Engineer: The target is Plasmid stabilization system protein, from Bacteria candidate phyla.

Target sequence: MYQIILEKKVQKFLLKHKGQPLVAQFRQALTQLALNPYQNNLDIKILVGLPHSYRLRIGKWRFLYEIIDEKIIINFFDAGAR

Starting binder: DNHSDDEKFQKYVKSGNKEMIKLYKKFQKYFKKYRRLKRIISRLKAKGSSKKLIRKYQKKAKKVQKKLMPLMQKMLEIFFDQ

Analyst: All structures here, and every verdict on binding, are computed rather than measured.

Engineer: What do Y34F in the binder's second helix and F80H in its third do?

Analyst: The design is much less likely to bind, by the model, and has no reliable docked position. Binder Y34 had hydrogen-bonded to the backbone of target M1, while F80 lay against target L14, V23, F26, R27 and L30. Removing a hydroxyl or putting a polar ring on that greasy patch could each be responsible.

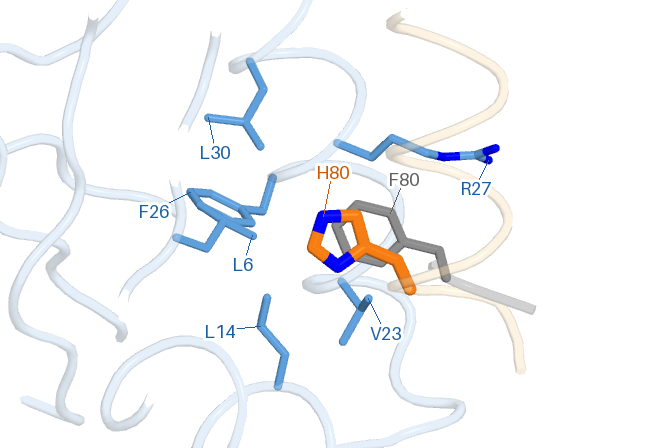
F80H beside target L14, V23, F26 and L30, with the old side chain gray, the new one orange and target residues blue. Here and below, any dashes link polar atoms that lie close in one sampled model; the description keeps to bonds found in a majority of the models.

Engineer: What about K11M, in the first helix?

Analyst: It is predicted to bind more tightly and becomes the working design. The lysine only grazed target residues 6 to 8 and Q11. Methionine settles against target I5 and L6, which plausibly prefer an uncharged, hydrophobic neighbor.

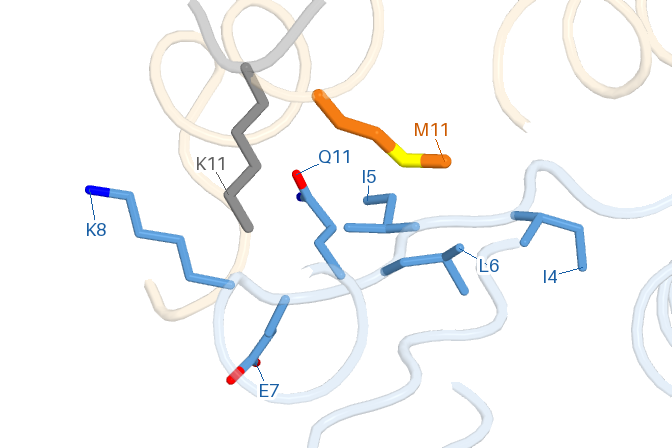
K11M with target I5, L6 and nearby residues.

Engineer: And F9L, in the same helix?

Analyst: Binding is more likely, by the model, so this mutation stays too. Phenylalanine made no lasting contact, whereas leucine reaches target Q3 and I5. The smaller, branched side chain may fit that strand better.

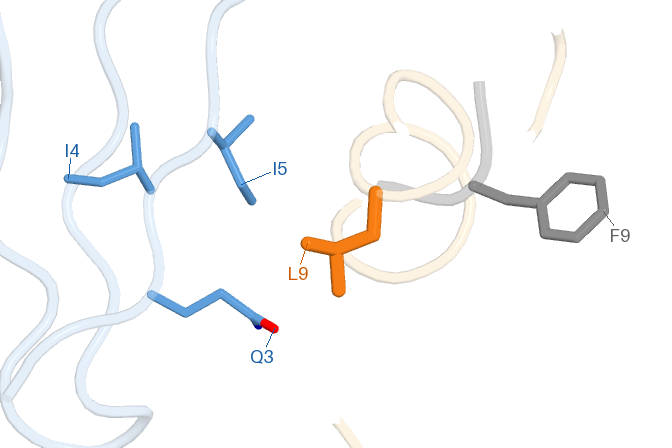
F9L with target Q3, I4 and I5.

Engineer: How do E77D and Q82N fare at the C-terminal end?

Analyst: The pair is predicted to bind more tightly and is kept. Binder E77 hardly reached target R27, but the shorter aspartate forms a salt bridge with it, and binder Q73 and L76 also engage that arginine. Position 82 loses its backbone hydrogen bond to target K18. The bridge is an attractive explanation, though neither mutation is tested alone.

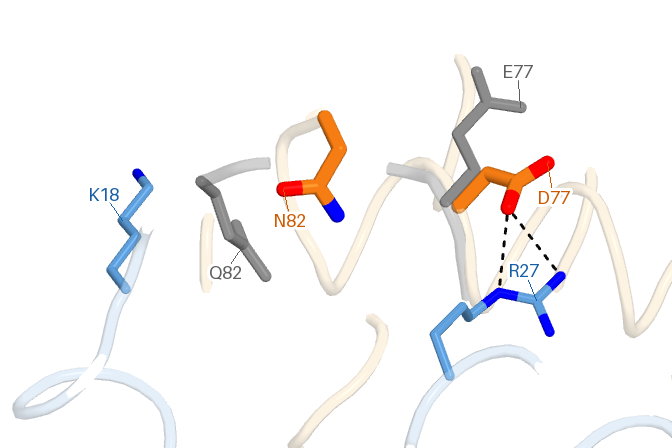
E77D and Q82N with target K18 and R27.

Engineer: What happens with Y34M?

Analyst: Predicted binding is weaker, so tyrosine stays. Methionine loses the hydrogen bond to the backbone of target M1 and only brushes target I72. Binder F27 also loses touch with M1. This spot seems to suit a ring that carries a hydrogen-bond donor.

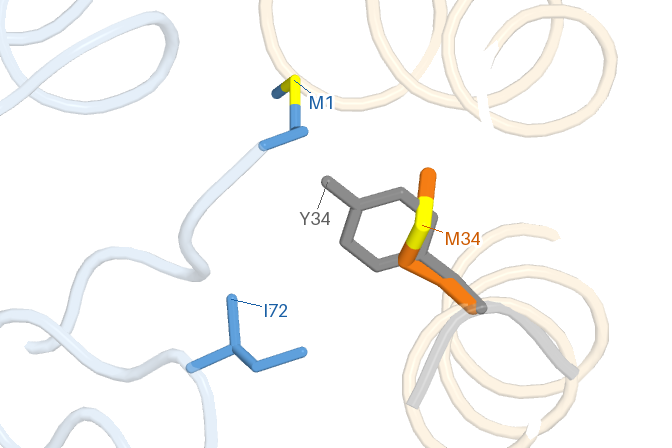
Y34M with target M1 and I72.

Engineer: And V13I with M20Q, in the first and second helices?

Analyst: That design is much less likely to bind, by the model, and is dropped. Neither position holds onto the target before or after. Elsewhere, the salt bridges from binder D5 to target K71 and binder K8 to target E7 disappear. Altered helix packing is possible, but the contacts give no direct explanation.

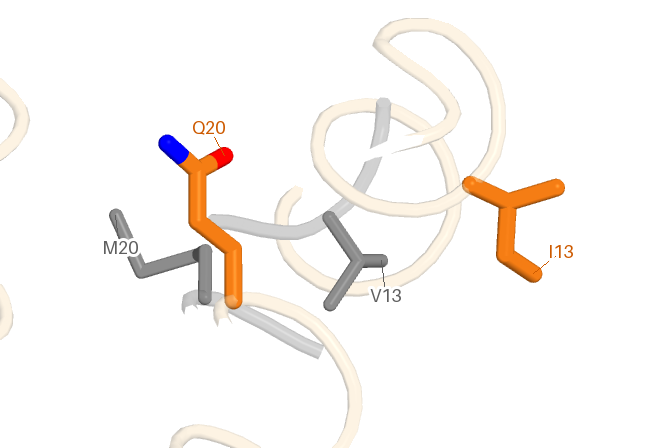
V13I and M20Q, with the old binder laid onto the new pose and no target residue close enough to draw.

Engineer: What does M11F with F80D give?

Analyst: Far weaker predicted binding, with no dependable complex. Binder M11 had rested on target I5 and L6, and F80 on the patch around target F26. Burying aspartate's charge there would be costly, though a bulkier residue at 11 may contribute.

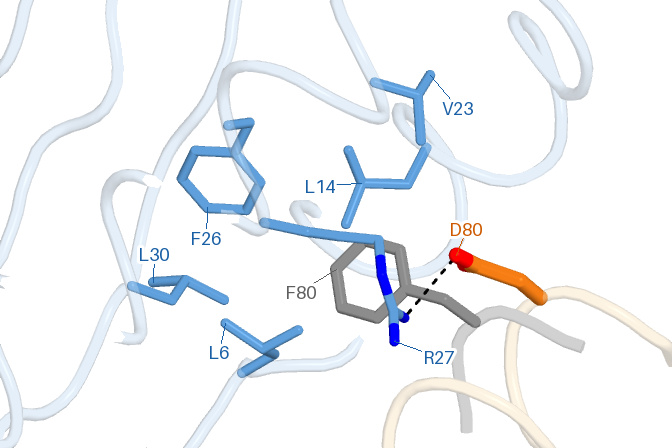
F80D with target L6, L14, V23, F26, R27 and L30.

Engineer: How about L9G with L68I in the third helix?

Analyst: The model makes binding much less likely. Binder residue 68 still touches target M1, but glycine gives up leucine's hold on target Q3 and scarcely meets I5. Glycine and isoleucine also favor helices less than leucine does, so either could hurt.

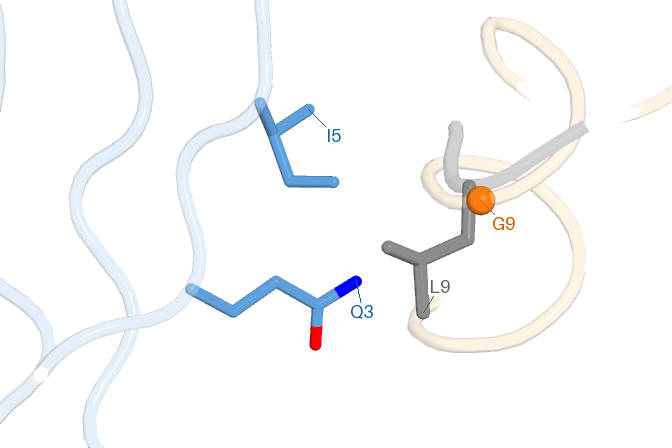
L9G with target Q3 and I5.

Engineer: And K8R, in the first helix, with F80Y?

Analyst: This is predicted to bind far more weakly, and its placement is uncertain. Binder K8 had touched target I5 and formed a salt bridge with target E7. Arginine keeps that charge, so I suspect tyrosine's hydroxyl on the hydrophobic patch, without being able to separate the two.

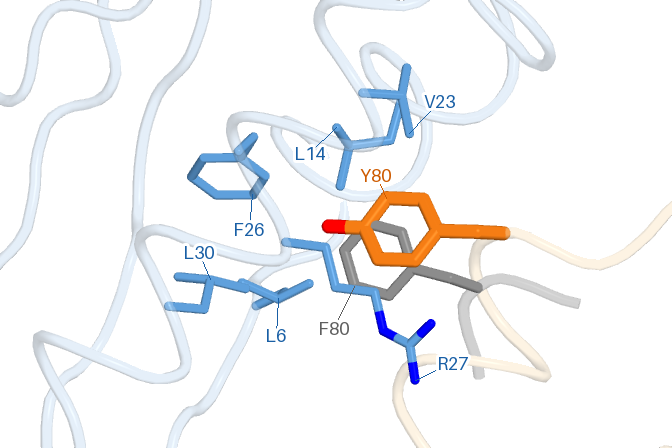
F80Y with target L6, L14, V23, F26, R27 and L30.

Engineer: What about L68F and F79W, both in the third helix?

Analyst: Binding becomes much less likely, by the model, and no trustworthy arrangement emerges. Binder L68 had sat against target M1, and F79 against target L6 and Q11. Both replacements are larger, so crowding is a reasonable guess.

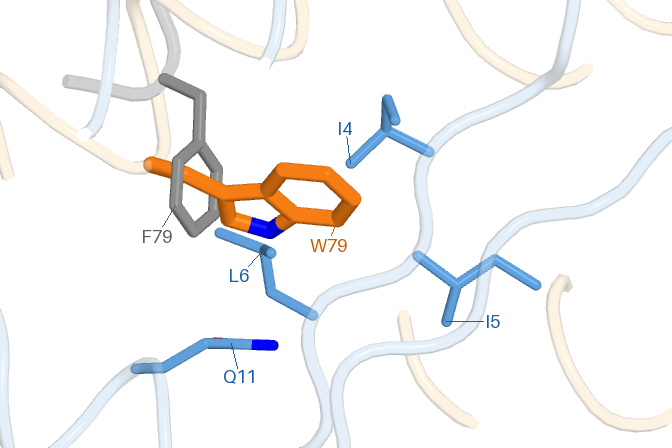
F79W with target I4, I5, L6 and Q11.

Engineer: And L9F with K14M, in the loop after the first helix?

Analyst: The pair is predicted to bind more weakly. Restoring phenylalanine removes the contacts with target Q3 and I5, consistent with the earlier step at position 9. Methionine also cannot replace the lysine's hydrogen bond to target Q11.

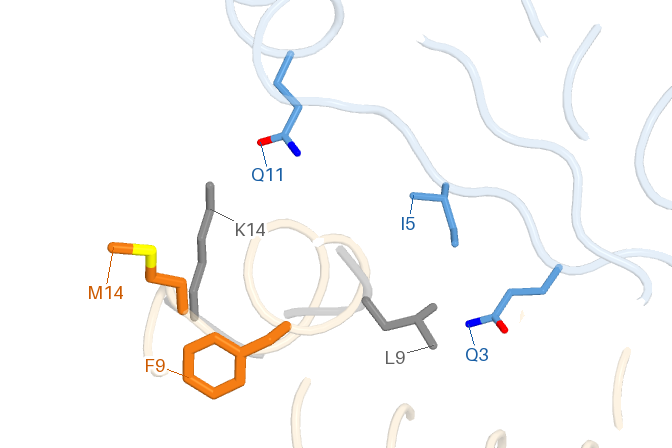
L9F and K14M with target Q3, I5 and Q11.

Engineer: What does N17H do in that loop?

Analyst: It makes binding less likely, by the model. Neither residue keeps contact with the target, yet the first helix loses its salt bridges to target K71 and E7. Any effect is presumably indirect.

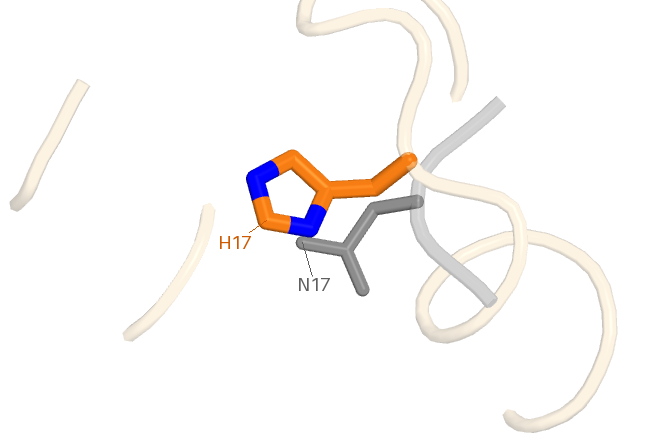
N17H, with no target residue near enough to draw.

Engineer: How about D5E in the first helix and K38H in the second?

Analyst: They are predicted to bind more tightly, giving a new working design. Glutamate keeps the salt bridge to target K71 and the contact with I73, and histidine touches target I72 as lysine did. Binder Q28 regains a hydrogen bond to target Q3. Such similar contacts leave the cause unclear.

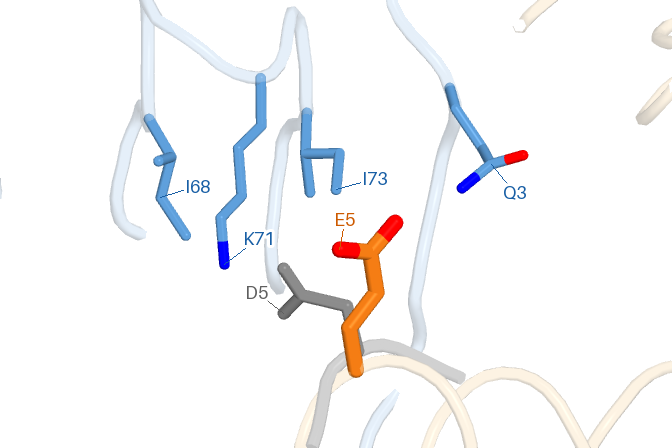
D5E with target Q3, I68, K71 and I73.

Engineer: And M72F, in the third helix?

Analyst: Predicted binding weakens. Methionine lay against target M1, Q3 and I4. Phenylalanine trades Q3 for A34, while neighboring binder L76 loses target I4 and L30. The rigid ring may disturb a fit that flexible methionine allows.

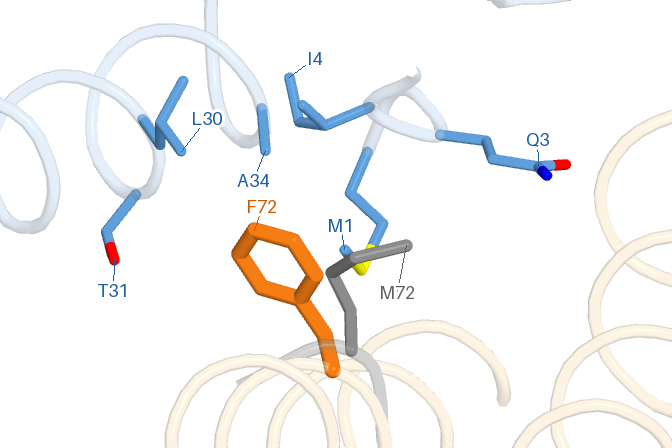
M72F with target M1, Q3, I4, L30 and A34.

Engineer: What about reversing a charge with K8E?

Analyst: Predicted binding is essentially unchanged, and the working design keeps lysine. Glutamate loses the salt bridge to target E7 but still touches target I5 and hydrogen-bonds to target Q3. That bridge appears replaceable.

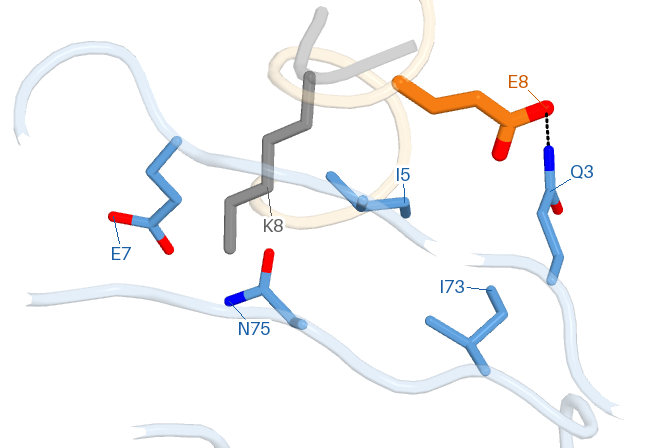
K8E with target Q3, I5, E7, I73 and N75.

Engineer: And N17H on the current working design?

Analyst: Here it is much less likely to bind, by the model. Position 17 again stays off the target, while hydrogen bonds from binder K14 to target Q11 and binder Q28 to target Q3 vanish. Asparagine may help shape the loop, but the contacts cannot establish that.

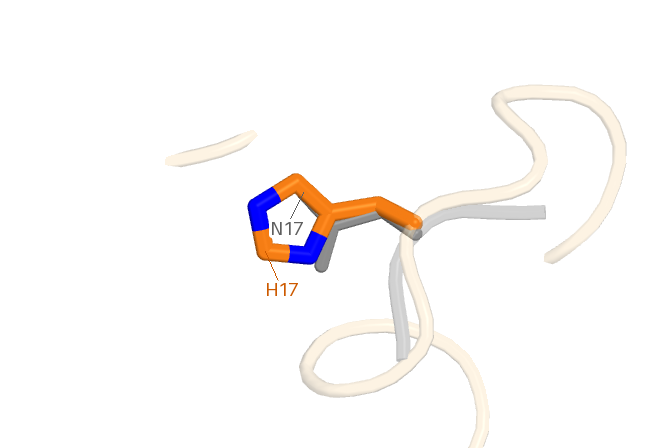
N17H, with no target residue within drawing range.

Engineer: What do K8A and D81E, late in the third helix, give?

Analyst: Tighter predicted binding, and both are carried forward. Alanine retains contact with target I5 without the salt bridge, and residue 81 only skims target K18 either way. Binder Q10 now meets target K8, although binder E7 comes close to the like-charged target E7. Both new residues favor helices, which might help, but the contacts don't settle it.

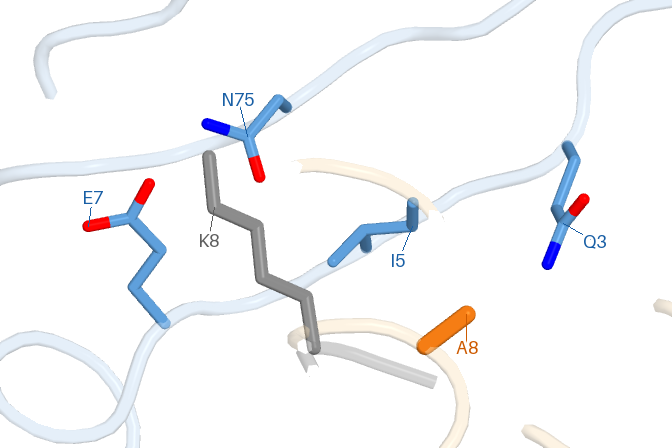
K8A with target Q3, I5, E7 and N75.

Engineer: And Y34L with F80I?

Analyst: The design is predicted to bind far more weakly and has no convincing docked structure. Leucine cannot make tyrosine's hydrogen bond to target M1, and isoleucine may cover less of the patch around target F26 than phenylalanine did. Either loss could matter.

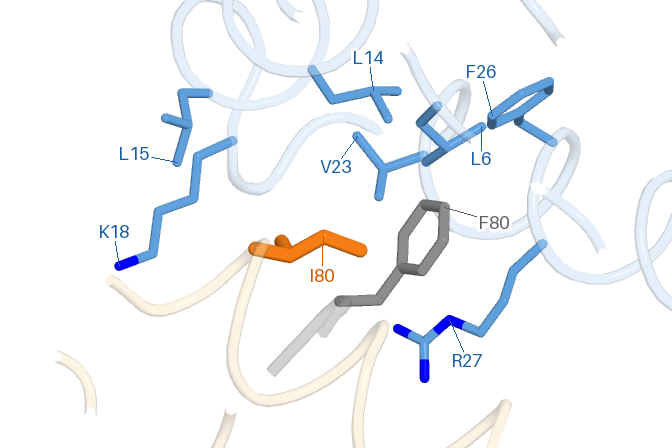
F80I with target L6, L14, V23, F26, R27 and their neighbors.

Engineer: Which design comes out best overall?

Analyst: The one carrying D5E, K8A, F9L, K11M, K38H, E77D, D81E and Q82N. It is predicted to bind much more tightly than the start, with a confidently modelled interface.

Final sequence: DNHSEDEALQMYVKSGNKEMIKLYKKFQKYFKKYRRLHRIISRLKAKGSSKKLIRKYQKKAKKVQKKLMPLMQKMLDIFFEN

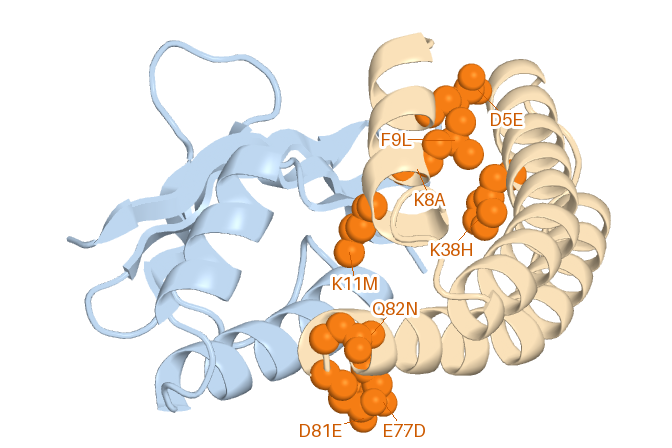
The final complex, with the target pale blue, the binder pale orange and side chains that differ from the start as orange spheres.

Engineer: So what does this target want from a binder?

Analyst: The predictions favor hydrophobic cover with a few well-placed polar groups. Binder F80 spans target L6, L14, V23, F26 and L30, flanked by L76 and F79. Binder F27, L68, M69 and flexible M72 surround target M1, whose backbone hydrogen-bonds to Y34 and Q65, while binder F31 and Y34 cover target I72.

They also favor methionine at binder position 11, against target I5 and L6, and leucine at 9, though its contacts fade in the final model. Aspartate at 77 pairs with target R27, and position 8 needs no positive charge.

They disfavor a ring at 72, methionine at 34 and histidine at 17. Replacing F80, enlarging 68 and 79, or changing 13 and 20 also looks risky, though that evidence comes only from paired mutations.